# Nanobody edits against a Streptococcus mutans isochorismatase family protein

The target was an isochorismatase family protein from Streptococcus mutans, possibly a single domain of it, and the binder was a nanobody (VHH).

Target sequence: MSKALIVIDIQEGLINLEPYARGQFIENTQKVIQHFRQHQDEVIFFRHSEGEGLLATETANWQIYHELQPYPEEKIVNKFYNSIFKETGLKEYLDSKGIDKLTLLECRQNFVLMFLQKWLLNMAISLS

Starting nanobody: DVQLVESGGGLVQPGGSLRLSCAASGRTISDRTMGWFRQAPGKEREFVVAIFSDGRTIDAVSLEGRFTISRDNAKNTVYLQINSLRPEDTAVYYCASGGTEFFYGVGRPDFYDYWGQGTLVTVSS

Here is the predicted structure of the unmutated complex.
């Protein structure tokens, strides 16, 4: 059974709206991404794309936030709808890889960041 | 219209396990995205886990994989298995029914059309 981390819309234009919590959120996001990589699980990045506005395609704001540094082999998907499946080819990709469990990570609340820290700490303790 | 009735809540000890049920009536839910949310006192409703019509699941990373959704189409019912229960899991748990399309917005309450009345889970502190 394969898993994937779905990294939703962590883009330059959105991260720069929240400078206060940015550092901790990015650090925790990097730790979660690394955890999935260490377990040979997929990491898939989504970029919300618009014709105009803050996330207009091909603008600096639209790019994946630079500190996430996706690996070349990791899939980056542009989406134009709230659905991660609509017109993205994701369902076919998941089918081809046998992926049946997804874990969602998105830029919503600092509250989520605190739970991620506890999760990573528990993992370090269990490994010792 | 879909009517959703959660059951299985109650008082449990830390470290224990619990299975919640969400029985649907009024129409078949097998082609629907179904989700579980929870709301602790004084807090906003938060996403726990969802299952898509093709059986794929998506969970909140903050919950550390302790929450598993499953579906029994013959009984028109979804389940939430909660393992390694902690006091912070104390909340009213809600079942919700969404559309037939797959959305990353499954973590947002406003993408769900129908909601149950909730079942209370209390984990002793």
């Amino acid at each position: 059974m394969s898993k994937a981390l779905i990294v939703i819309d962590i883009q330059e234009g959105l991260i720069n709206l929240e400078p206060y919590a940015r550092g901790q959120f990015i650090e925790n996001t990097q730790k979660v991404i690394q955890h999935f990589r260490q377990h040979q699980d997929e990491v898939i990045f989504f970029r919300h794309s618009e014709g105009e506005g803050l996330l207009a395609t091909e603008t600096a704001n639209w790019q994946i936030y630079h500190e996430l540094q996706p690996y070349p082999e990791e899939k980056i998907v542009n989406k134009f709808y709230n659905s991660i499946f609509k017109e993205t080819g994701l369902k076919e990709y998941l089918d081809s890889k046998g992926i049946d469990k997804l874990t969602l990570l998105e830029c919503r609340q600092n509250f989520v960041l605190m739970f991620l820290q506890k999760w990573l700490l528990n993992m370090a303790i269990s490994l010792s | 219209d879909v009517q959703l009735v959660e059951s299985g809540g109650g008082l449990v000890q830390p470290g224990g396990s619990l299975r919640l049920s969400c029985a649907a009536s009024g129409r078949t839910i097998s082609d629907r995205t179904m989700g579980w949310f929870r709301q602790a006192p004084g807090k906003e409703r938060e996403f726990v886990v969802a299952i898509f019509s093709d059986g794929r699941t998506i969970d909140a990373v903050s919950l550390e994989g302790r929450f598993t959704i499953s579906r029994d189409n013959a009984k028109n019912t979804v389940y939430l298995q909660i393992n390694s229960l902690r006091p912070e899991d104390t909340a009213v748990y809600y079942c919700a029914s969404g559309g037939t399309e797959f959305f990353y917005g499954v973590g947002r309450p406003d993408f769900y059309d129908y909601w149950g009345q909730g079942t209370l889970v209390t984990v002793s502190s």

The site on the target took in a loop from Asn82 to Phe85, helical residues Lys91, Leu94 and Asp95, loop residues Ile99 and Asp100, and a strand from Lys101 to Leu104, with Ile8 and Val32 nearby. Numbering runs sequentially along each chain and follows no antibody scheme.

All structures and effects on binding here were a model's predictions, and none was measured. Each mutant was made from the best design so far, called the baseline, and compared with it. The first baseline was the starting nanobody, which had no reliably predicted position on the target.

## Asp59Phe + Phe111Tyr

Asp59Phe + Phe111Tyr was expected to hurt binding. It replaced an acid in CDR2 with an aromatic ring and added a hydroxyl in CDR3. Neither mutant nor baseline could be placed with confidence, so contacts offered no explanation.

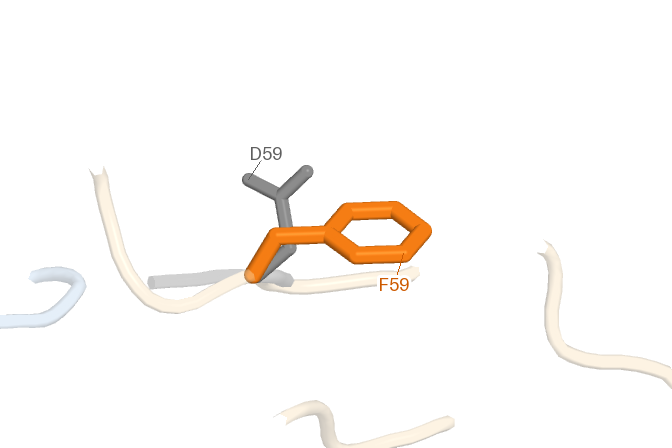
Asp59Phe, with the old side chain in gray and the new one in orange; target residues, blue in these close-ups, are too distant to appear here. These views use one predicted model apiece and draw its polar contacts as dashes; some don't hold up in repeat predictions, and the text doesn't count them.

## Asp54Ser + Arg56Phe

Asp54Ser + Arg56Phe was also expected to hurt. CDR2 lost two charged side chains, and the binding mode remained unresolved, leaving no basis for blaming either edit.

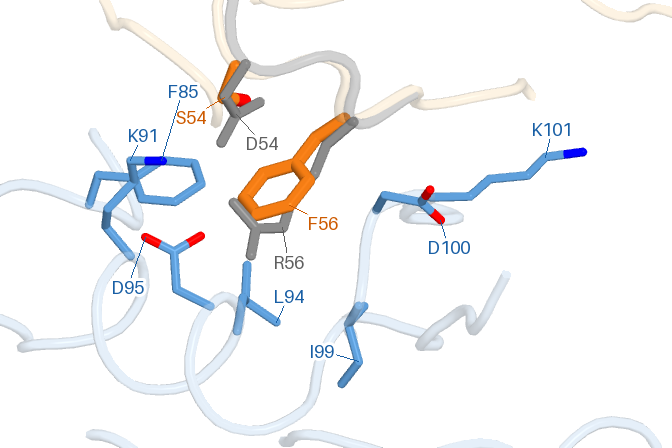
Asp54Ser and Arg56Phe with target residues including Phe85, Lys91, Leu94, Asp95 and Asp100.

## Arg56Lys + Thr57Ser

Little change in binding was expected from Arg56Lys + Thr57Ser, two conservative edits in CDR2. The mutant did, however, take up a defined pose. Lys56 lay against the target's Leu94 and Asp100, formed salt bridges with Asp95 and Asp100, and hydrogen-bonded to the backbone of Ile99. Ser57 paired its backbone with those of target Asp100 and Leu102. With no overall gain, the edits were not kept.

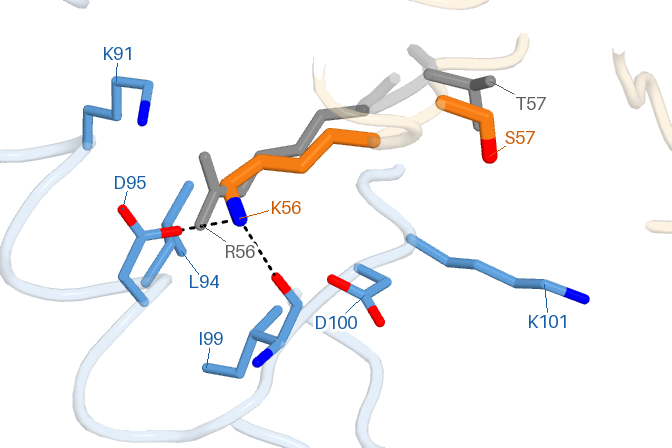
Arg56Lys and Thr57Ser with target Lys91, Leu94, Asp95, Ile99, Asp100 and Lys101.

## Glu101Arg + Arg108Thr

The CDR3 pair Glu101Arg + Arg108Thr was expected to hurt. One charge was reversed and another removed, but without a trustworthy pose before or after, the cause stayed unclear.

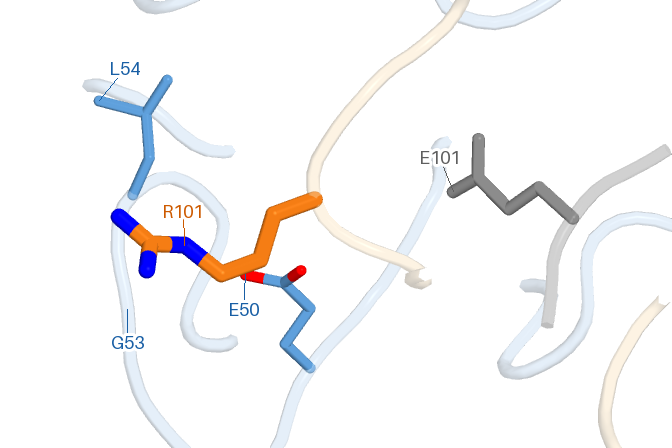
Glu101Arg with target Glu50, Gly53 and Leu54.

## Thr57Val + Gly107His

Thr57Val + Gly107His was expected to leave binding about the same. This mutant had a defined pose, in which Val57 in CDR2 made backbone hydrogen bonds with target Asp100 and Leu102 and rested on Lys101, while His107 in CDR3 touched target Leu104. Serine and valine had now made the same pairing at position 57, as suits a main-chain interaction. The baseline stood.

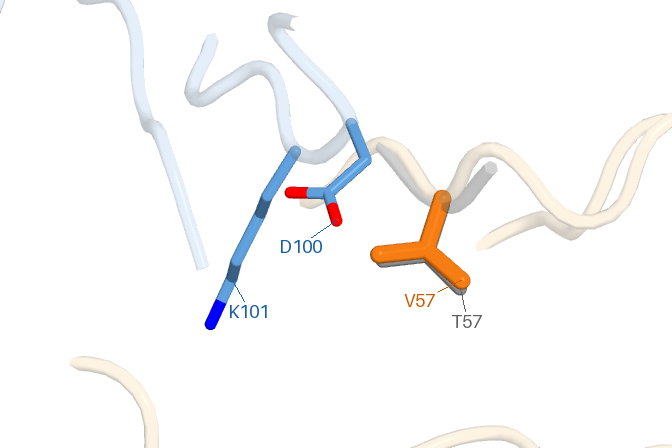
Thr57Val with target Asp100 and Lys101.

## Arg56His

On its own, Arg56His was expected to hurt. Histidine is shorter than arginine and mostly uncharged at neutral pH, so CDR2 lost both reach and charge. The mutant had no dependable pose to tie that to a contact.

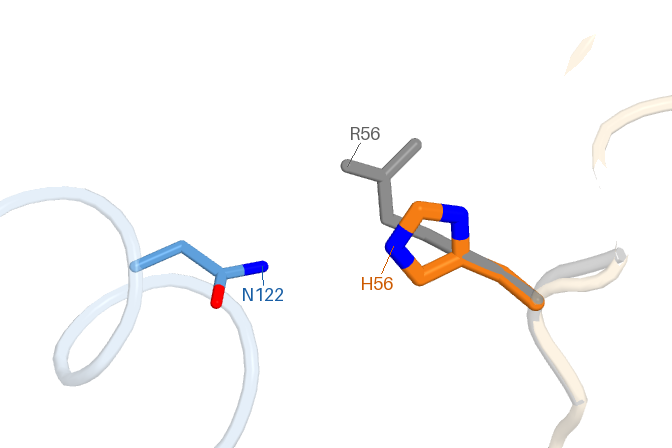
Arg56His with target Asn122.

## Phe103Asn

Phe103Asn was expected to help, and it became the new baseline. With a small polar side chain replacing this CDR3 ring, the nanobody settled into a defined pose. Asn103 lay against target Lys86 and hydrogen-bonded through its own backbone to Ser83. Because that bond needed no particular side chain, the benefit may have come from removing a bulky hydrophobic group beside a polar part of the loop.

In this pose, the nanobody's CDR2 ran along the target strand, and its Arg56 reached target Asp95.

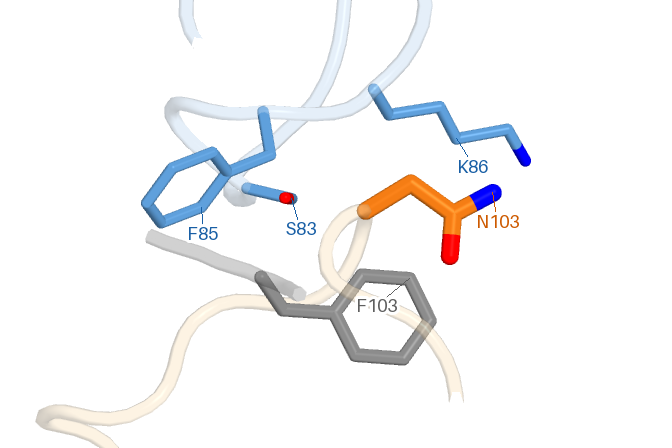
Phe103Asn with target Ser83, Phe85 and Lys86.

## Phe52Tyr + Asp59Glu

Phe52Tyr + Asp59Glu was expected to hurt badly, and the pose was no longer reliable. In the baseline's CDR2, Phe52 sat against target Phe85, while Asp59 paired its backbone with target Leu102 and Leu104 and hydrogen-bonded to Thr103. An added hydroxyl might have disturbed the aromatic contact, or the longer acid might have fitted poorly beside Thr103. The two effects could not be separated.

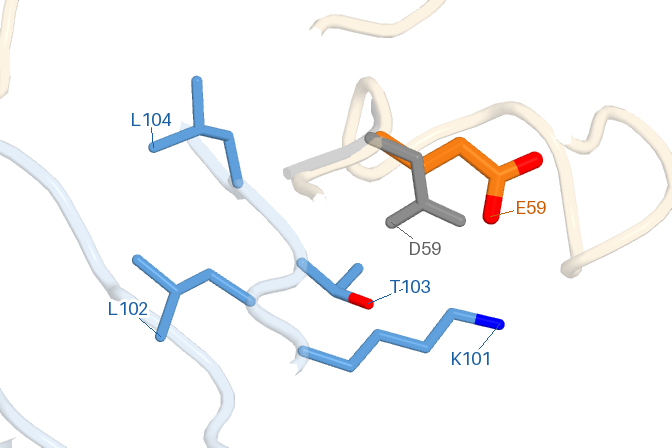
Asp59Glu with the target's Lys101, Leu102, Thr103 and Leu104.

## Arg56Phe

Arg56Phe alone was expected to hurt greatly. Although close to the like charge of target Lys91, Arg56 had formed a salt bridge with Asp95, hydrogen-bonded to the Ile99 backbone and leaned on Leu94 and Asp100. A phenyl ring can pack but can make neither polar interaction, which probably explained why the mutant could not be placed confidently.

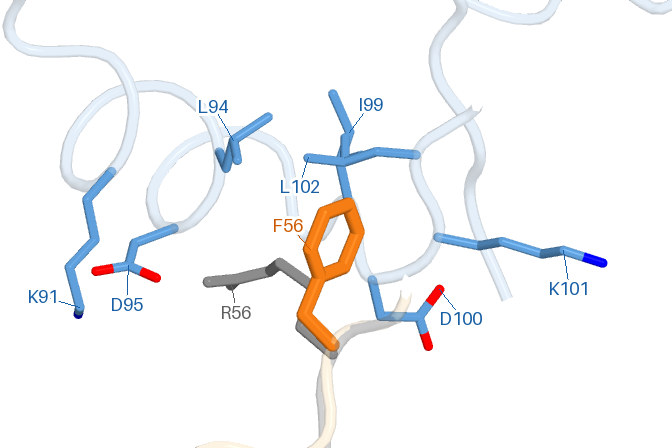
Arg56Phe with target residues including Lys91, Leu94, Asp95, Ile99 and Asp100.

## Arg56Ser

Arg56Ser, too, was expected to hurt severely, and it left the pose uncertain. Serine is polar but neutral, and probably too short to replace arginine's contacts with target Leu94 and Asp95. Avoiding bulk was apparently not enough at this position.

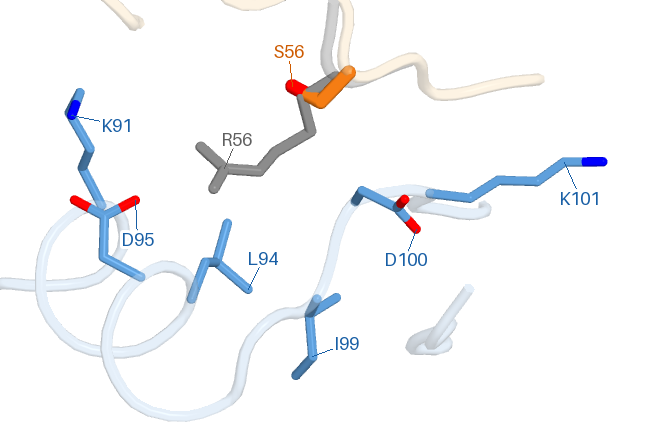
Arg56Ser with target Lys91, Leu94, Asp95, Ile99, Asp100 and Lys101.

## Asn103Asp + Arg108Ser

Asn103Asp + Arg108Ser was expected to make little difference and was not carried forward. Asp103 rested on target Ser83, without the former hydrogen bond or Lys86 contact. Ser108 made no lasting contact, whereas Arg108 had touched target Asn82. The pose shifted, parting nanobody Phe47 from target Leu104 and breaking the backbone bond from nanobody Tyr104 to target Ser83. These contacts therefore seemed dispensable, and position 103 appeared to tolerate another small polar residue.

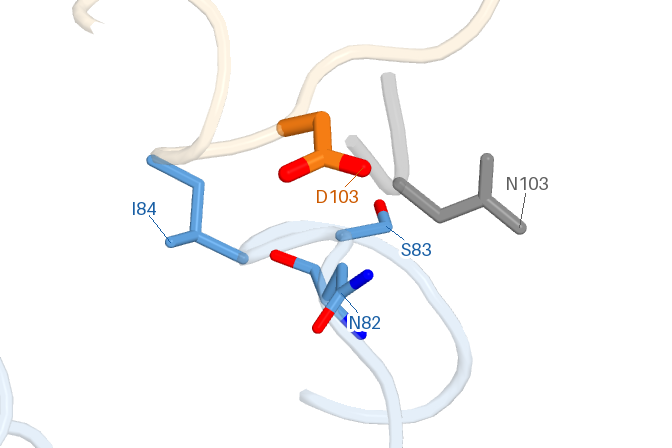
Asn103Asp with target Asn82, Ser83 and Ile84.

## Arg56Trp + Tyr104Leu

Arg56Trp + Tyr104Leu was expected to hurt a great deal, and no convincing pose remained. Tryptophan could not supply arginine's salt bridge to target Asp95. In CDR3, Tyr104 had bonded to target Ser83 through its backbone, which leucine could in principle also do. The other edits at position 56 made tryptophan the likelier cause, though leucine was not tested alone.

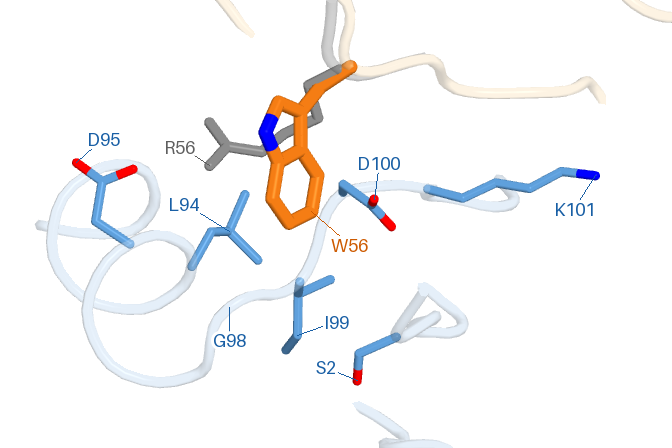
Arg56Trp with target residues including Leu94, Asp95, Gly98, Ile99 and Asp100.

## Arg56Tyr

Arg56Tyr was expected to hurt heavily, again leaving the nanobody without a clear position. Tyrosine offers a ring for packing and a hydroxyl for hydrogen bonding, yet these did not replace arginine. The likely missing ingredient was a positive charge near target Asp95 and Asp100.

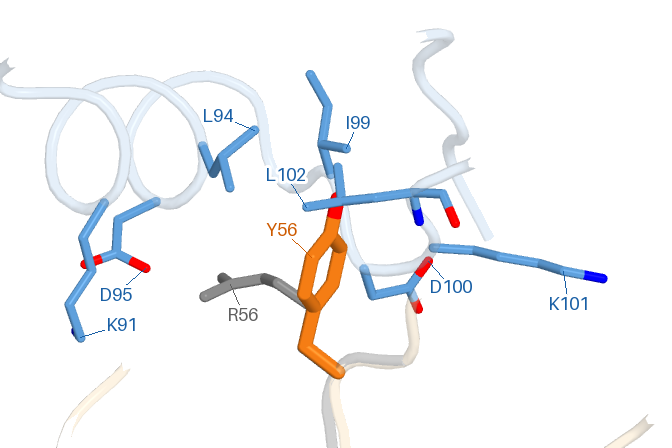
Arg56Tyr with target residues including Lys91, Leu94, Asp95, Ile99 and Asp100.

## Arg56Lys + Tyr104Asn

Arg56Lys + Tyr104Asn was expected to help greatly, and both edits entered the baseline. Lys56 kept the salt bridge to target Asp95 and the packing against Leu94 and Asp100. It lost arginine's bond to Ile99, but also its close approach to the positive Lys91. Where Tyr104 had offered only a backbone bond to target Ser83, the Asn104 side chain hydrogen-bonded to the backbones of Asn82 and Ile84 and nestled against Ser83 and Ile84. A short amide is well suited to exposed loop backbone.

The pose shifted as well. Nanobody Asp54 gained a salt bridge with target Lys91, while nanobody Phe47 and Val61 lost contact with target Leu104. Better charge pairing and a closer grip on the loop may both have contributed, but neither edit was tested alone.

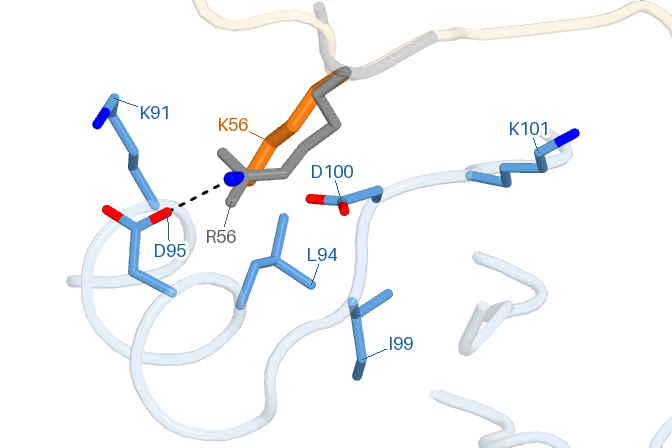
Arg56Lys with target Lys91, Leu94, Asp95, Ile99, Asp100 and Lys101.

## Phe102His

Phe102His was expected neither to help nor to hurt, so the baseline kept phenylalanine. Both CDR3 side chains lay against target Phe85 and Lys91, suggesting that a flat ring sufficed even when smaller and more polar.

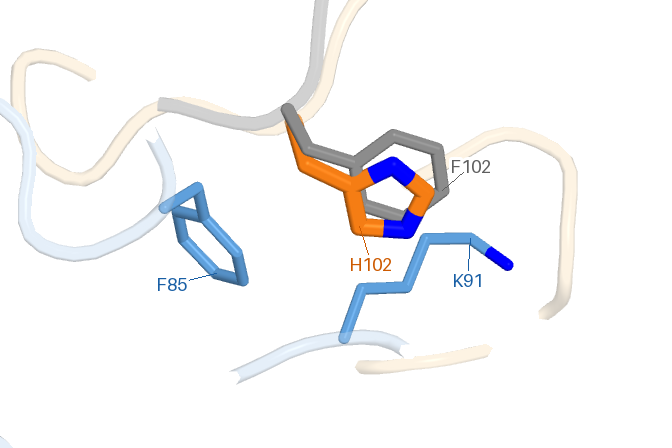
Phe102His with target Phe85 and Lys91.

## The best design

The best design was Arg56Lys + Phe103Asn + Tyr104Asn. It had a confidently modelled interface and was predicted to bind far better than the starting nanobody.

Final sequence: DVQLVESGGGLVQPGGSLRLSCAASGRTISDRTMGWFRQAPGKEREFVVAIFSDGKTIDAVSLEGRFTISRDNAKNTVYLQINSLRPEDTAVYYCASGGTEFNNGVGRPDFYDYWGQGTLVTVSS

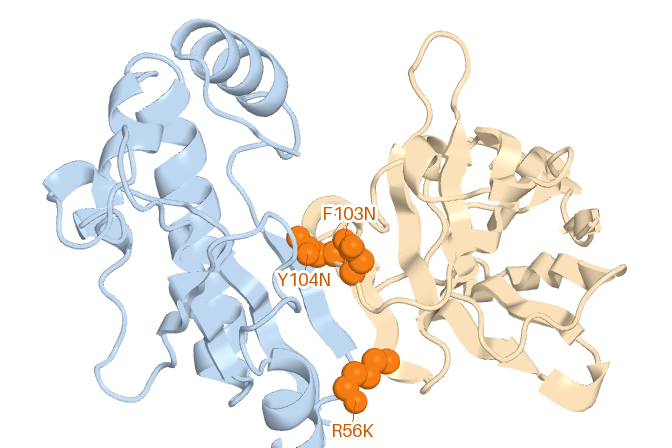
The whole final complex, with the target in pale blue, the nanobody in pale orange and the side chains that differ from the start as orange spheres.

## What the target wants from a binder

The predictions favored a CDR2 that paired with the target strand. Nanobody Thr57 and Asp59 made the backbone bonds to target Asp100 and Leu102, Ile58 covered target Leu102 and Leu104, and framework Val61 met target Val32 and Thr103. Beside the strand, they favored a long, positive side chain at nanobody position 56, reaching past target Leu94 to Asp95. The best design also set an acid, Asp54, opposite target Lys91, although it lay close to the like charge of Asp95.

At the target loop, the predictions favored rings at nanobody positions 52 and 102 against Phe85, and small polar residues at 103 and 104. Asn104 bonded to the loop backbone, whereas Asn103 made no direct contact of note in the final pose. The predictions argued against aromatic or short neutral residues at 56, phenylalanine at 103, and the combination Phe52Tyr + Asp59Glu.